# Reading a Helical Interface, One Substitution at a Time

A tyrosine near the start of the target's chain, on its first helix, offers a broad aromatic face with a polar hydroxyl at its tip. A binder can lie against the ring, hydrogen-bond to the residue, or do both. Around it lie a helix with an acidic residue, a loop rich in asparagine, and a strand lined with leucines.

The target is a DUF4255 domain-containing protein from Cytophagales. The binder is a 76-residue minibinder made of three helices. Every structure and every outcome here is computed by a prediction model; nothing has been measured.

Target sequence: MIYSAVSVIAELANDYITKRFGQSEEKVIVSNIVNPDGSMAVTEPDKIILSLVNLQQETVNQKNHSGNTYRPINMNLFLLFSASFNDGNYAEGLRYLSAVISFFQAHKVMNHRNTPELDNSVDKLTFEIVNQDLQNLSHLWGTIGGKYLPSILYKVRMVTFQEGVLTSNDVPFSGFGTNF

Starting binder: SSKLAALLKEFFALADGDDVSDEVKAKVEELLDAIIDELAELAESGNMQKVLYIFNAVFAHMYRFERRRKAKKKNQ

A model of the two together, with the target as the first chain:
Amino acid sequence: MIYSAVSVIAELANDYITKRFGQSEEKVIVSNIVNPDGSMAVTEPDKIILSLVNLQQETVNQKNHSGNTYRPINMNLFLLFSASFNDGNYAEGLRYLSAVISFFQAHKVMNHRNTPELDNSVDKLTFEIVNQDLQNLSHLWGTIGGKYLPSILYKVRMVTFQEGVLTSNDVPFSGFGTNF
Amino acid sequence: SSKLAALLKEFFALADGDDVSDEVKAKVEELLDAIIDELAELAESGNMQKVLYIFNAVFAHMYRFERRRKAKKKNQ
């Protein structure tokens, strides 16, 4: 579920970005930013590094048309897009980050109608840019442990199907298999 | 867990190797599915930082494996 969702996002973002910039190679790479030893995990220059930096479970009380209460599982995926470009290409890196924003403007909702590649257990993905104040930005990059990179953080809300009248407690969904 | 460590060792050995045949791809995907199942158990124990690190790492190695595979198909 989560792996396939990140894979679809990365694939579609790459298709959009490579077409927009006339590139033949993929520019978005899903990876950690640094290795445990502090070295860069991506050694290729001029890439957008896409990293899963947090997961949150969200349980929402909802009613169906019959008035019964359902508790679907919503997962919030926090995806960080970081521009790892050489110093001479810093402005180019910002152009690619702007293209990430444009990609999500063009793909506000991913569902099975417009994105047949979505895992069958996923109803839809919705996207929201996460505004970071300077303190939270400093904490994020302090935790990463590498050199600061220009970046954009997205919250991806993954809405899952419920099987029958089941709640999130009764049937785990695929992906990591549990809700914590 | 020792099961997760063994799965990761085998996954990285195959995913980083030169053999990108359909046979190896099938094995790499099988190992990936088993790793995702073990990450679910690790998440239940509350070790989220390790889960996120391993997720990004296996994804990156799978991505590089698929790129090498696509490149070999183009040259054939």

The tyrosine is the target's Tyr3. In the starting model, the binder's helix 3 does most of the work, running past Tyr3, the strand at Leu52 and the loop at Asn32. Helix 2 adds contacts alongside. The starting binder is the first incumbent, and each trial below is compared with the incumbent of its moment.

## The loops at Asn32 and Glu26

Problem. Trial 1 combines I36A on helix 2 with M48E and Y53L on helix 3. Predict the consequence for target engagement.

Solution. Much weaker engagement is predicted, so the incumbent stays. Binder Tyr53 had lain against target Asn32 and Pro36, with its backbone hydrogen-bonded to Asn32. Leu53 has only slight contact, with Val34 and Ile144. Met48 had rested on Phe180, while Glu48 touches nothing lasting; Ile36 had little contact to lose. The modelled binder also shifts its position. Losing an aromatic ring and placing a charge where a greasy side chain sat may both contribute, but the trial cannot separate them.

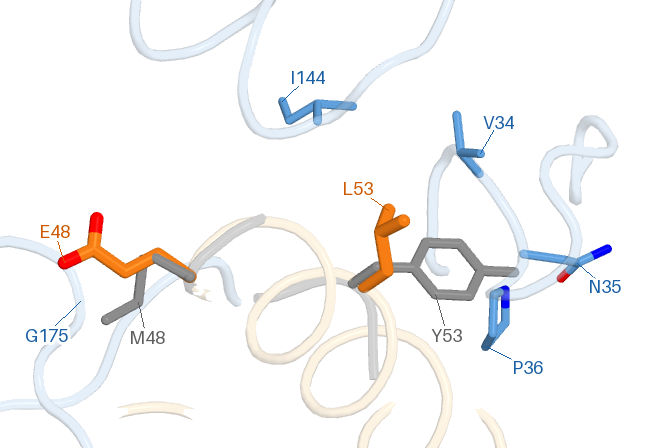
Close-up of Y53L and M48E, with the old binder laid onto the new pose: old side chains gray, new ones orange, and target residues Val34, Asn35, Pro36, Ile144 and Gly175 blue. These views use one predicted model apiece and draw its polar contacts as dashes; a bond that most other predictions lack is treated as absent in the text.

Problem. Trial 2 pairs I36T on helix 2 with R67K near the end of helix 3. Should this pair be avoided?

Solution. No, it is predicted to improve binding, and it becomes the incumbent. Arg67 had only grazed target Glu25 and Glu26; Lys67 forms a salt bridge with Glu26. Thr36 makes no lasting contact. Elsewhere, binder Tyr63 gives up its hydrogen bond to Glu26. The new pairing of opposite charges plausibly helps, though I36T was not tested apart from it.

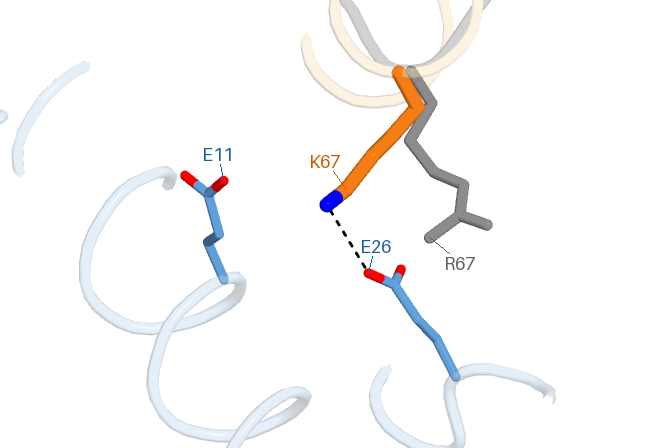
Close-up of R67K, with the old binder laid onto the new pose and target residues Glu11 and Glu26 drawn.

## Helix 3 between Thr143 and Asn32

Problem. Trial 3 makes E44Q on helix 2, and Q49I and M62I on helix 3. Does this variant still hold onto the target as well as before?

Solution. No, it is predicted to hold on far less well, and the incumbent stays. The side chain of Gln49 had hydrogen-bonded to the backbone of target Thr143; Ile49 still rests against Thr143 but cannot make that bond. Ile62 stays against Tyr3, as Met62 did, and residue 44 has only faint contact either way. Binder Tyr63 also loses its backbone hydrogen bond to Tyr3. The lost polar contact at 49 is a likely factor, not a proven one.

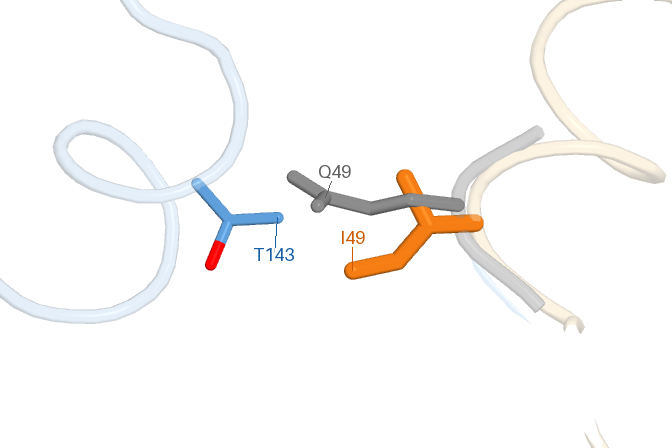
Close-up of Q49I, with target residue Thr143 drawn.

Problem. Trial 4 is a single substitution, A57E, on helix 3. Give a verdict: tighter, looser, or same binding?

Solution. Tighter, by prediction, and A57E joins the incumbent. Ala57 had just brushed target Asn32, whereas Glu57 hydrogen-bonds to it. A longer, polar side chain suits an asparagine better than a small methyl group does, which probably explains the gain. It comes even though Tyr63 loses its backbone hydrogen bond to Tyr3. Because nothing else was changed, the credit belongs to this substitution.

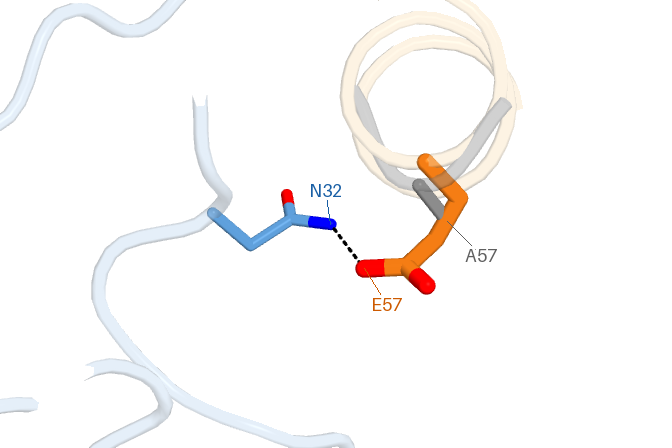
Close-up of A57E, with target residue Asn32 drawn.

## Helix 2 beside Tyr3 and Leu55

Problem. Trial 5 tests L32T alone, on helix 2. Predict the consequence for target engagement.

Solution. Much weaker engagement is expected, and the incumbent is kept. Leu32 lies against target Tyr3, and Thr32 still does. The listed contacts therefore do not account for so large a drop. One possibility is that threonine, smaller and more polar, covers the aromatic ring less well.

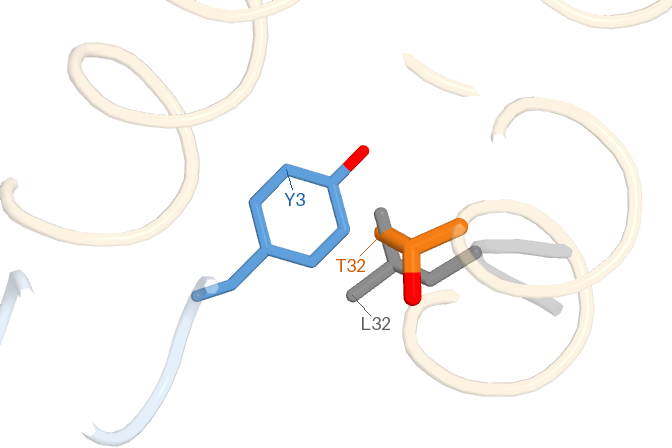
Close-up of L32T, with target residue Tyr3 drawn.

Problem. Trial 6 tests A40L alone, one helical stretch further along helix 2. Should it be avoided?

Solution. Not necessarily; predicted binding is about the same, and the incumbent is unchanged. Ala40 had no lasting contact, and Leu40 reaches Leu55, Gln57 and Met75 only lightly. Nearby, Thr36 loses a hydrogen bond to Tyr3 while Met62 regains its place against that residue. Light contact from a larger side chain may simply be too little to matter.

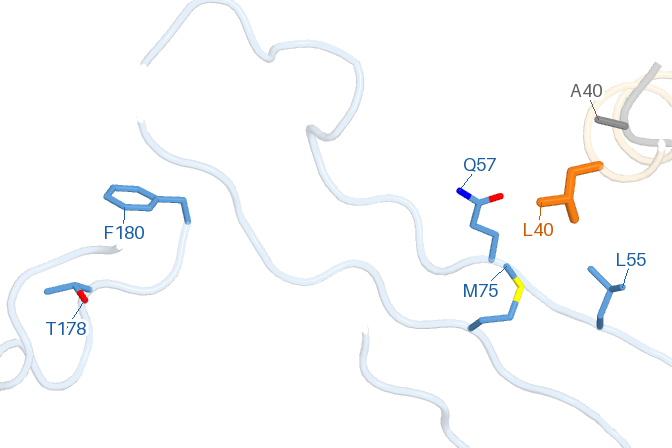
Close-up of A40L, with target residues Leu55, Gln57, Met75, Thr178 and Phe180 drawn.

Problem. Trial 7 brings back A40L, now with E66D and K70R on helix 3. Does this variant hold onto the target as well as before?

Solution. Yes, and better, according to the prediction; all three substitutions enter the incumbent. Leu40 now sits firmly against target Ile2 and Leu55. Asp66 hydrogen-bonds to Tyr3, where Glu66 had no lasting contact. Arg70 keeps the salt bridge with Glu11 that Lys70 already had. The binder shifts, and the backbones of Met62 and Tyr63 both hydrogen-bond to Tyr3. Since A40L alone was neutral, the gain probably depends on its partners or on the combination, but no trial isolates E66D or K70R.

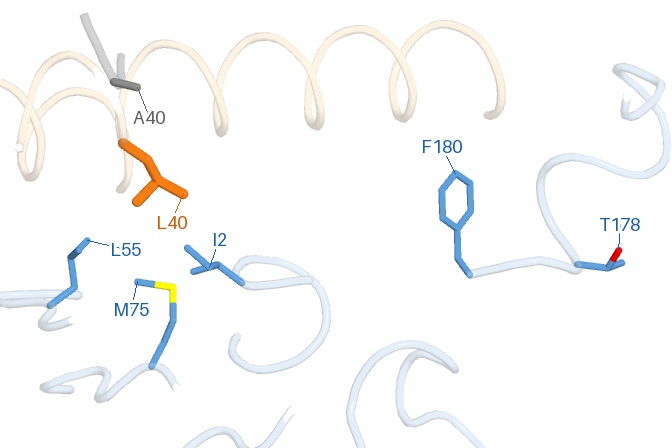
Close-up of A40L, with target residues Ile2, Leu55, Met75, Thr178 and Phe180 drawn.

## From the Asn32 loop to helix 1

Problem. Trial 8 combines E29L on helix 2 with Y53N and M62K on helix 3. Tighter, looser, or same binding?

Solution. Looser, by prediction, so the incumbent stays. Asn53 keeps the backbone hydrogen bond to target Asn32 but loses the contact Tyr53 made with Asn32 and Pro36. Lys62 only skims Tyr3, where Met62 had lain against it. The hydrogen bonds from Glu57 to Asn32 and from Asp66 to Tyr3 vanish too. Residue 29 has no lasting contact before or after. The lost aromatic and hydrophobic surface probably matters, in shares that remain unknown.

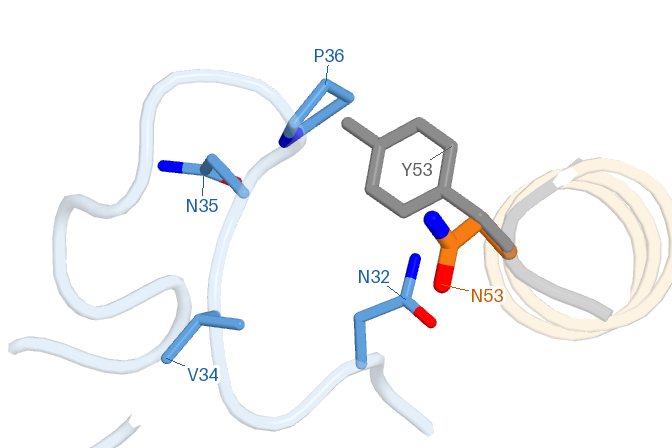
Close-up of Y53N, with target residues Asn32, Val34, Asn35 and Pro36 drawn.

Problem. Trial 9 is K25Y on helix 2. Predict its consequence for target engagement.

Solution. Probably no real change, and the incumbent stays. Neither Lys25 nor Tyr25 has a lasting target contact, which fits the flat result. Tyr63 picks up a hydrogen bond to target Asn14, without a visible benefit.

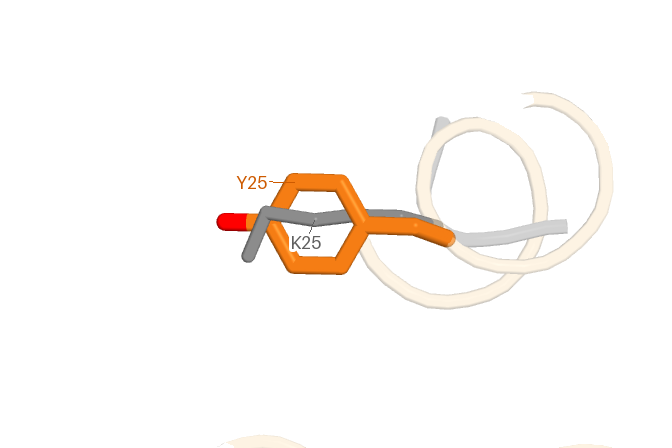
Close-up of K25Y, with no target residue close enough to be drawn.

Problem. Trial 10 is V24T, next door on helix 2. Should it be avoided?

Solution. Not on this evidence; it is predicted to be neutral, and the incumbent stays. Both side chains lack lasting contact with the target, so swapping a hydrophobic one for a polar one has little to disturb there.

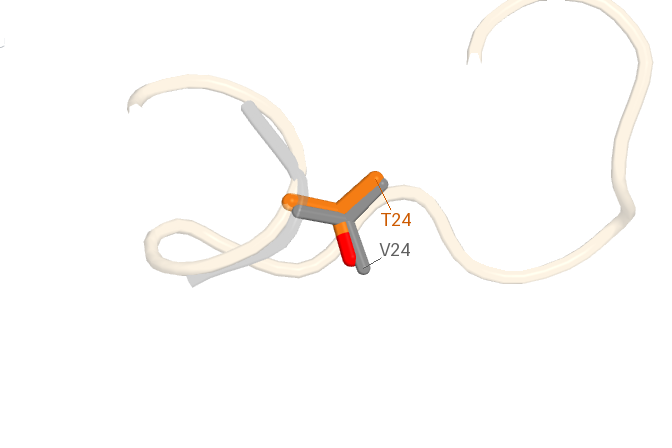
Close-up of V24T, with no target residue close enough to be drawn.

Problem. Trial 11 joins S2G and A15V on helix 1 with V51A on helix 3. Does the variant hold on as well as before?

Solution. Yes, just about as well, the model suggests, and the incumbent remains. None of the three positions has a lasting target contact before or after, a likely reason for the small effect.

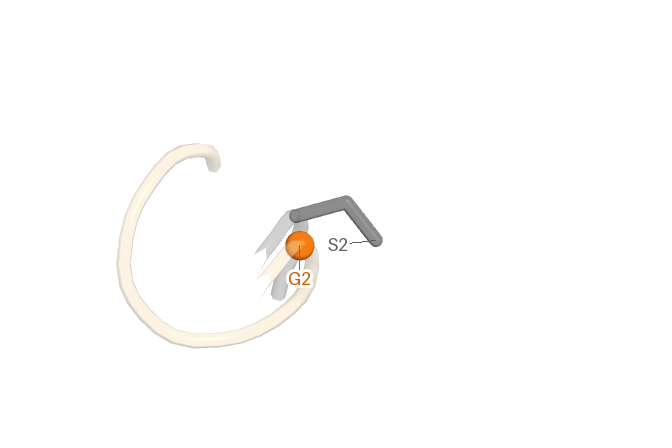
Close-up of S2G, with no target residue close enough to be drawn.

Problem. Trial 12 pairs S2G with D16E, both on helix 1. What is the verdict: tighter, looser, or same?

Solution. About the same, as predicted, with no change of incumbent. Neither position meets the target, and D16E preserves the negative charge. Met62 loses its backbone hydrogen bond to Tyr3 while Tyr63 gains one to Asn14; these changes may roughly offset each other.

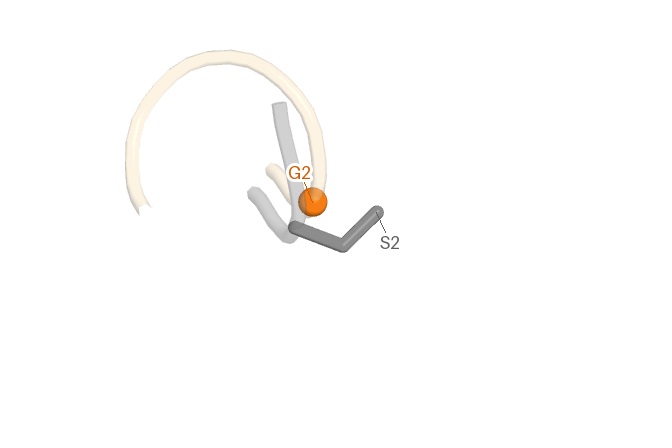
Close-up of S2G, with no target residue close enough to be drawn.

## The strand at Leu52 and its neighbors

Problem. Trial 13 trims two aromatic residues of helix 3, with F55V and Y63L. Predict the consequence for target engagement.

Solution. Much weaker engagement is predicted, and the incumbent stays. Phe55 had covered target Leu52 and Leu55; Val55 reaches only Leu52. Tyr63 had touched Ser7, Ala10, Glu11 and Val30, with its backbone hydrogen-bonded to Tyr3. Leu63 keeps Ser7 and Val30 and adds contact with Tyr3, but loses the rest, including that bond. Arg70's salt bridge with Glu11 goes as well. Smaller side chains probably leave too much surface uncovered, though the two losses cannot be weighed separately.

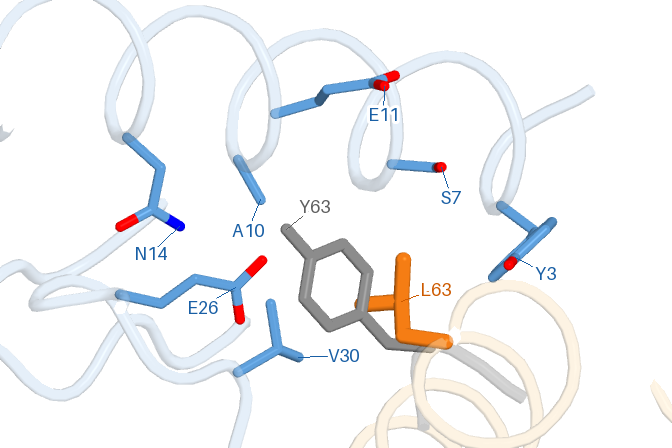
Close-up of Y63L, with target residues Tyr3, Ser7, Ala10, Glu11, Asn14, Glu26 and Val30 drawn.

Problem. Trial 14 changes charges along helix 2, with K27R, E41K and E44A. Should the set be avoided?

Solution. Not necessarily; binding is predicted to stay about the same, as does the incumbent. None of the original side chains has a lasting target contact, and only Ala44 gains a faint one, with Phe173. That distance from the target likely explains the tolerance.

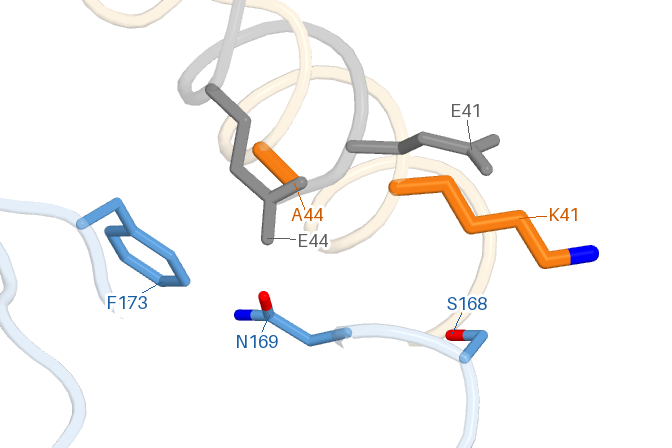
Close-up of E44A and E41K, with target residues Ser168, Asn169 and Phe173 drawn.

Problem. Trial 15 alters three helix 3 residues facing the Asn32 loop, with Y53T, N56V and E57L. Does the variant hold on as well as before?

Solution. No, far less well, by prediction, and the incumbent is retained. Thr53 keeps the backbone hydrogen bond to Asn32 and contact with Pro36, but not the tyrosine's contact with Asn32 itself. The side chain of Asn56 had hydrogen-bonded to Asn32 and to the backbone of Leu52; Val56 can do neither. Leu57 merely grazes Asn32, where Glu57 had hydrogen-bonded. Replacing polar groups with hydrophobic ones beside an asparagine is a plausible cause, shared among the three.

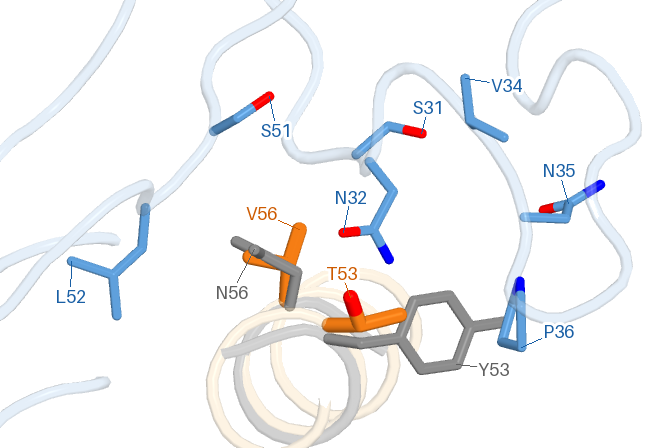
Close-up of N56V and Y53T, with target residues Ser31, Asn32, Val34, Asn35, Pro36, Ser51 and Leu52 drawn.

## The complete design

The overall best is the variant from trial 7, which carries I36T, R67K, A57E, A40L, E66D and K70R. It is predicted to be far better than the starting binder.

Final binder: SSKLAALLKEFFALADGDDVSDEVKAKVEELLDAITDELLELAESGNMQKVLYIFNEVFAHMYRFDKRRRAKKKNQ

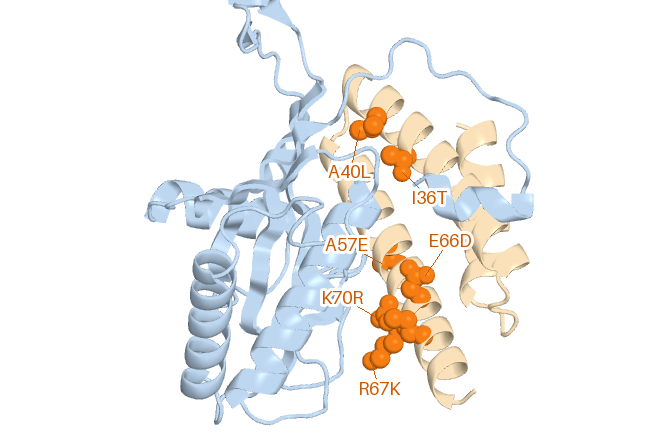
The whole final complex, with the target pale blue, the binder pale orange, and the side chains that differ from the start shown as orange spheres.

## What this target wants from a binder

The predictions favor a helix 3 that changes character along its length. Facing the Asn32 loop, they favor an aromatic residue at 53 and polar side chains at 56 and 57. Only the glutamate at 57 has support from a substitution made alone; every replacement of Tyr53 came with other changes. Gln49, which reaches the backbone of Thr143, also looks worth keeping.

Against the leucine strand and the first target helix, large side chains at 55 and 63 appear useful, as does methionine at 62 beside Tyr3. On helix 2, leucine at 32 has the clearest support, because L32T alone was costly. Leucine at 40 is acceptable, but helped only in company.

Near the end of helix 3, positive charges at 67 and 70 suit the target's Glu26 and Glu11, and aspartate at 66 can meet Tyr3. These gains came in combinations, so their separate worth is open.

What the predictions advise against is shrinking the aromatic residues, putting hydrophobic side chains where Asn32 is hydrogen-bonded, and, more tentatively, placing a negative charge at 48. Positions without lasting target contact, such as 24 and 25, tolerate change and offer little predicted gain.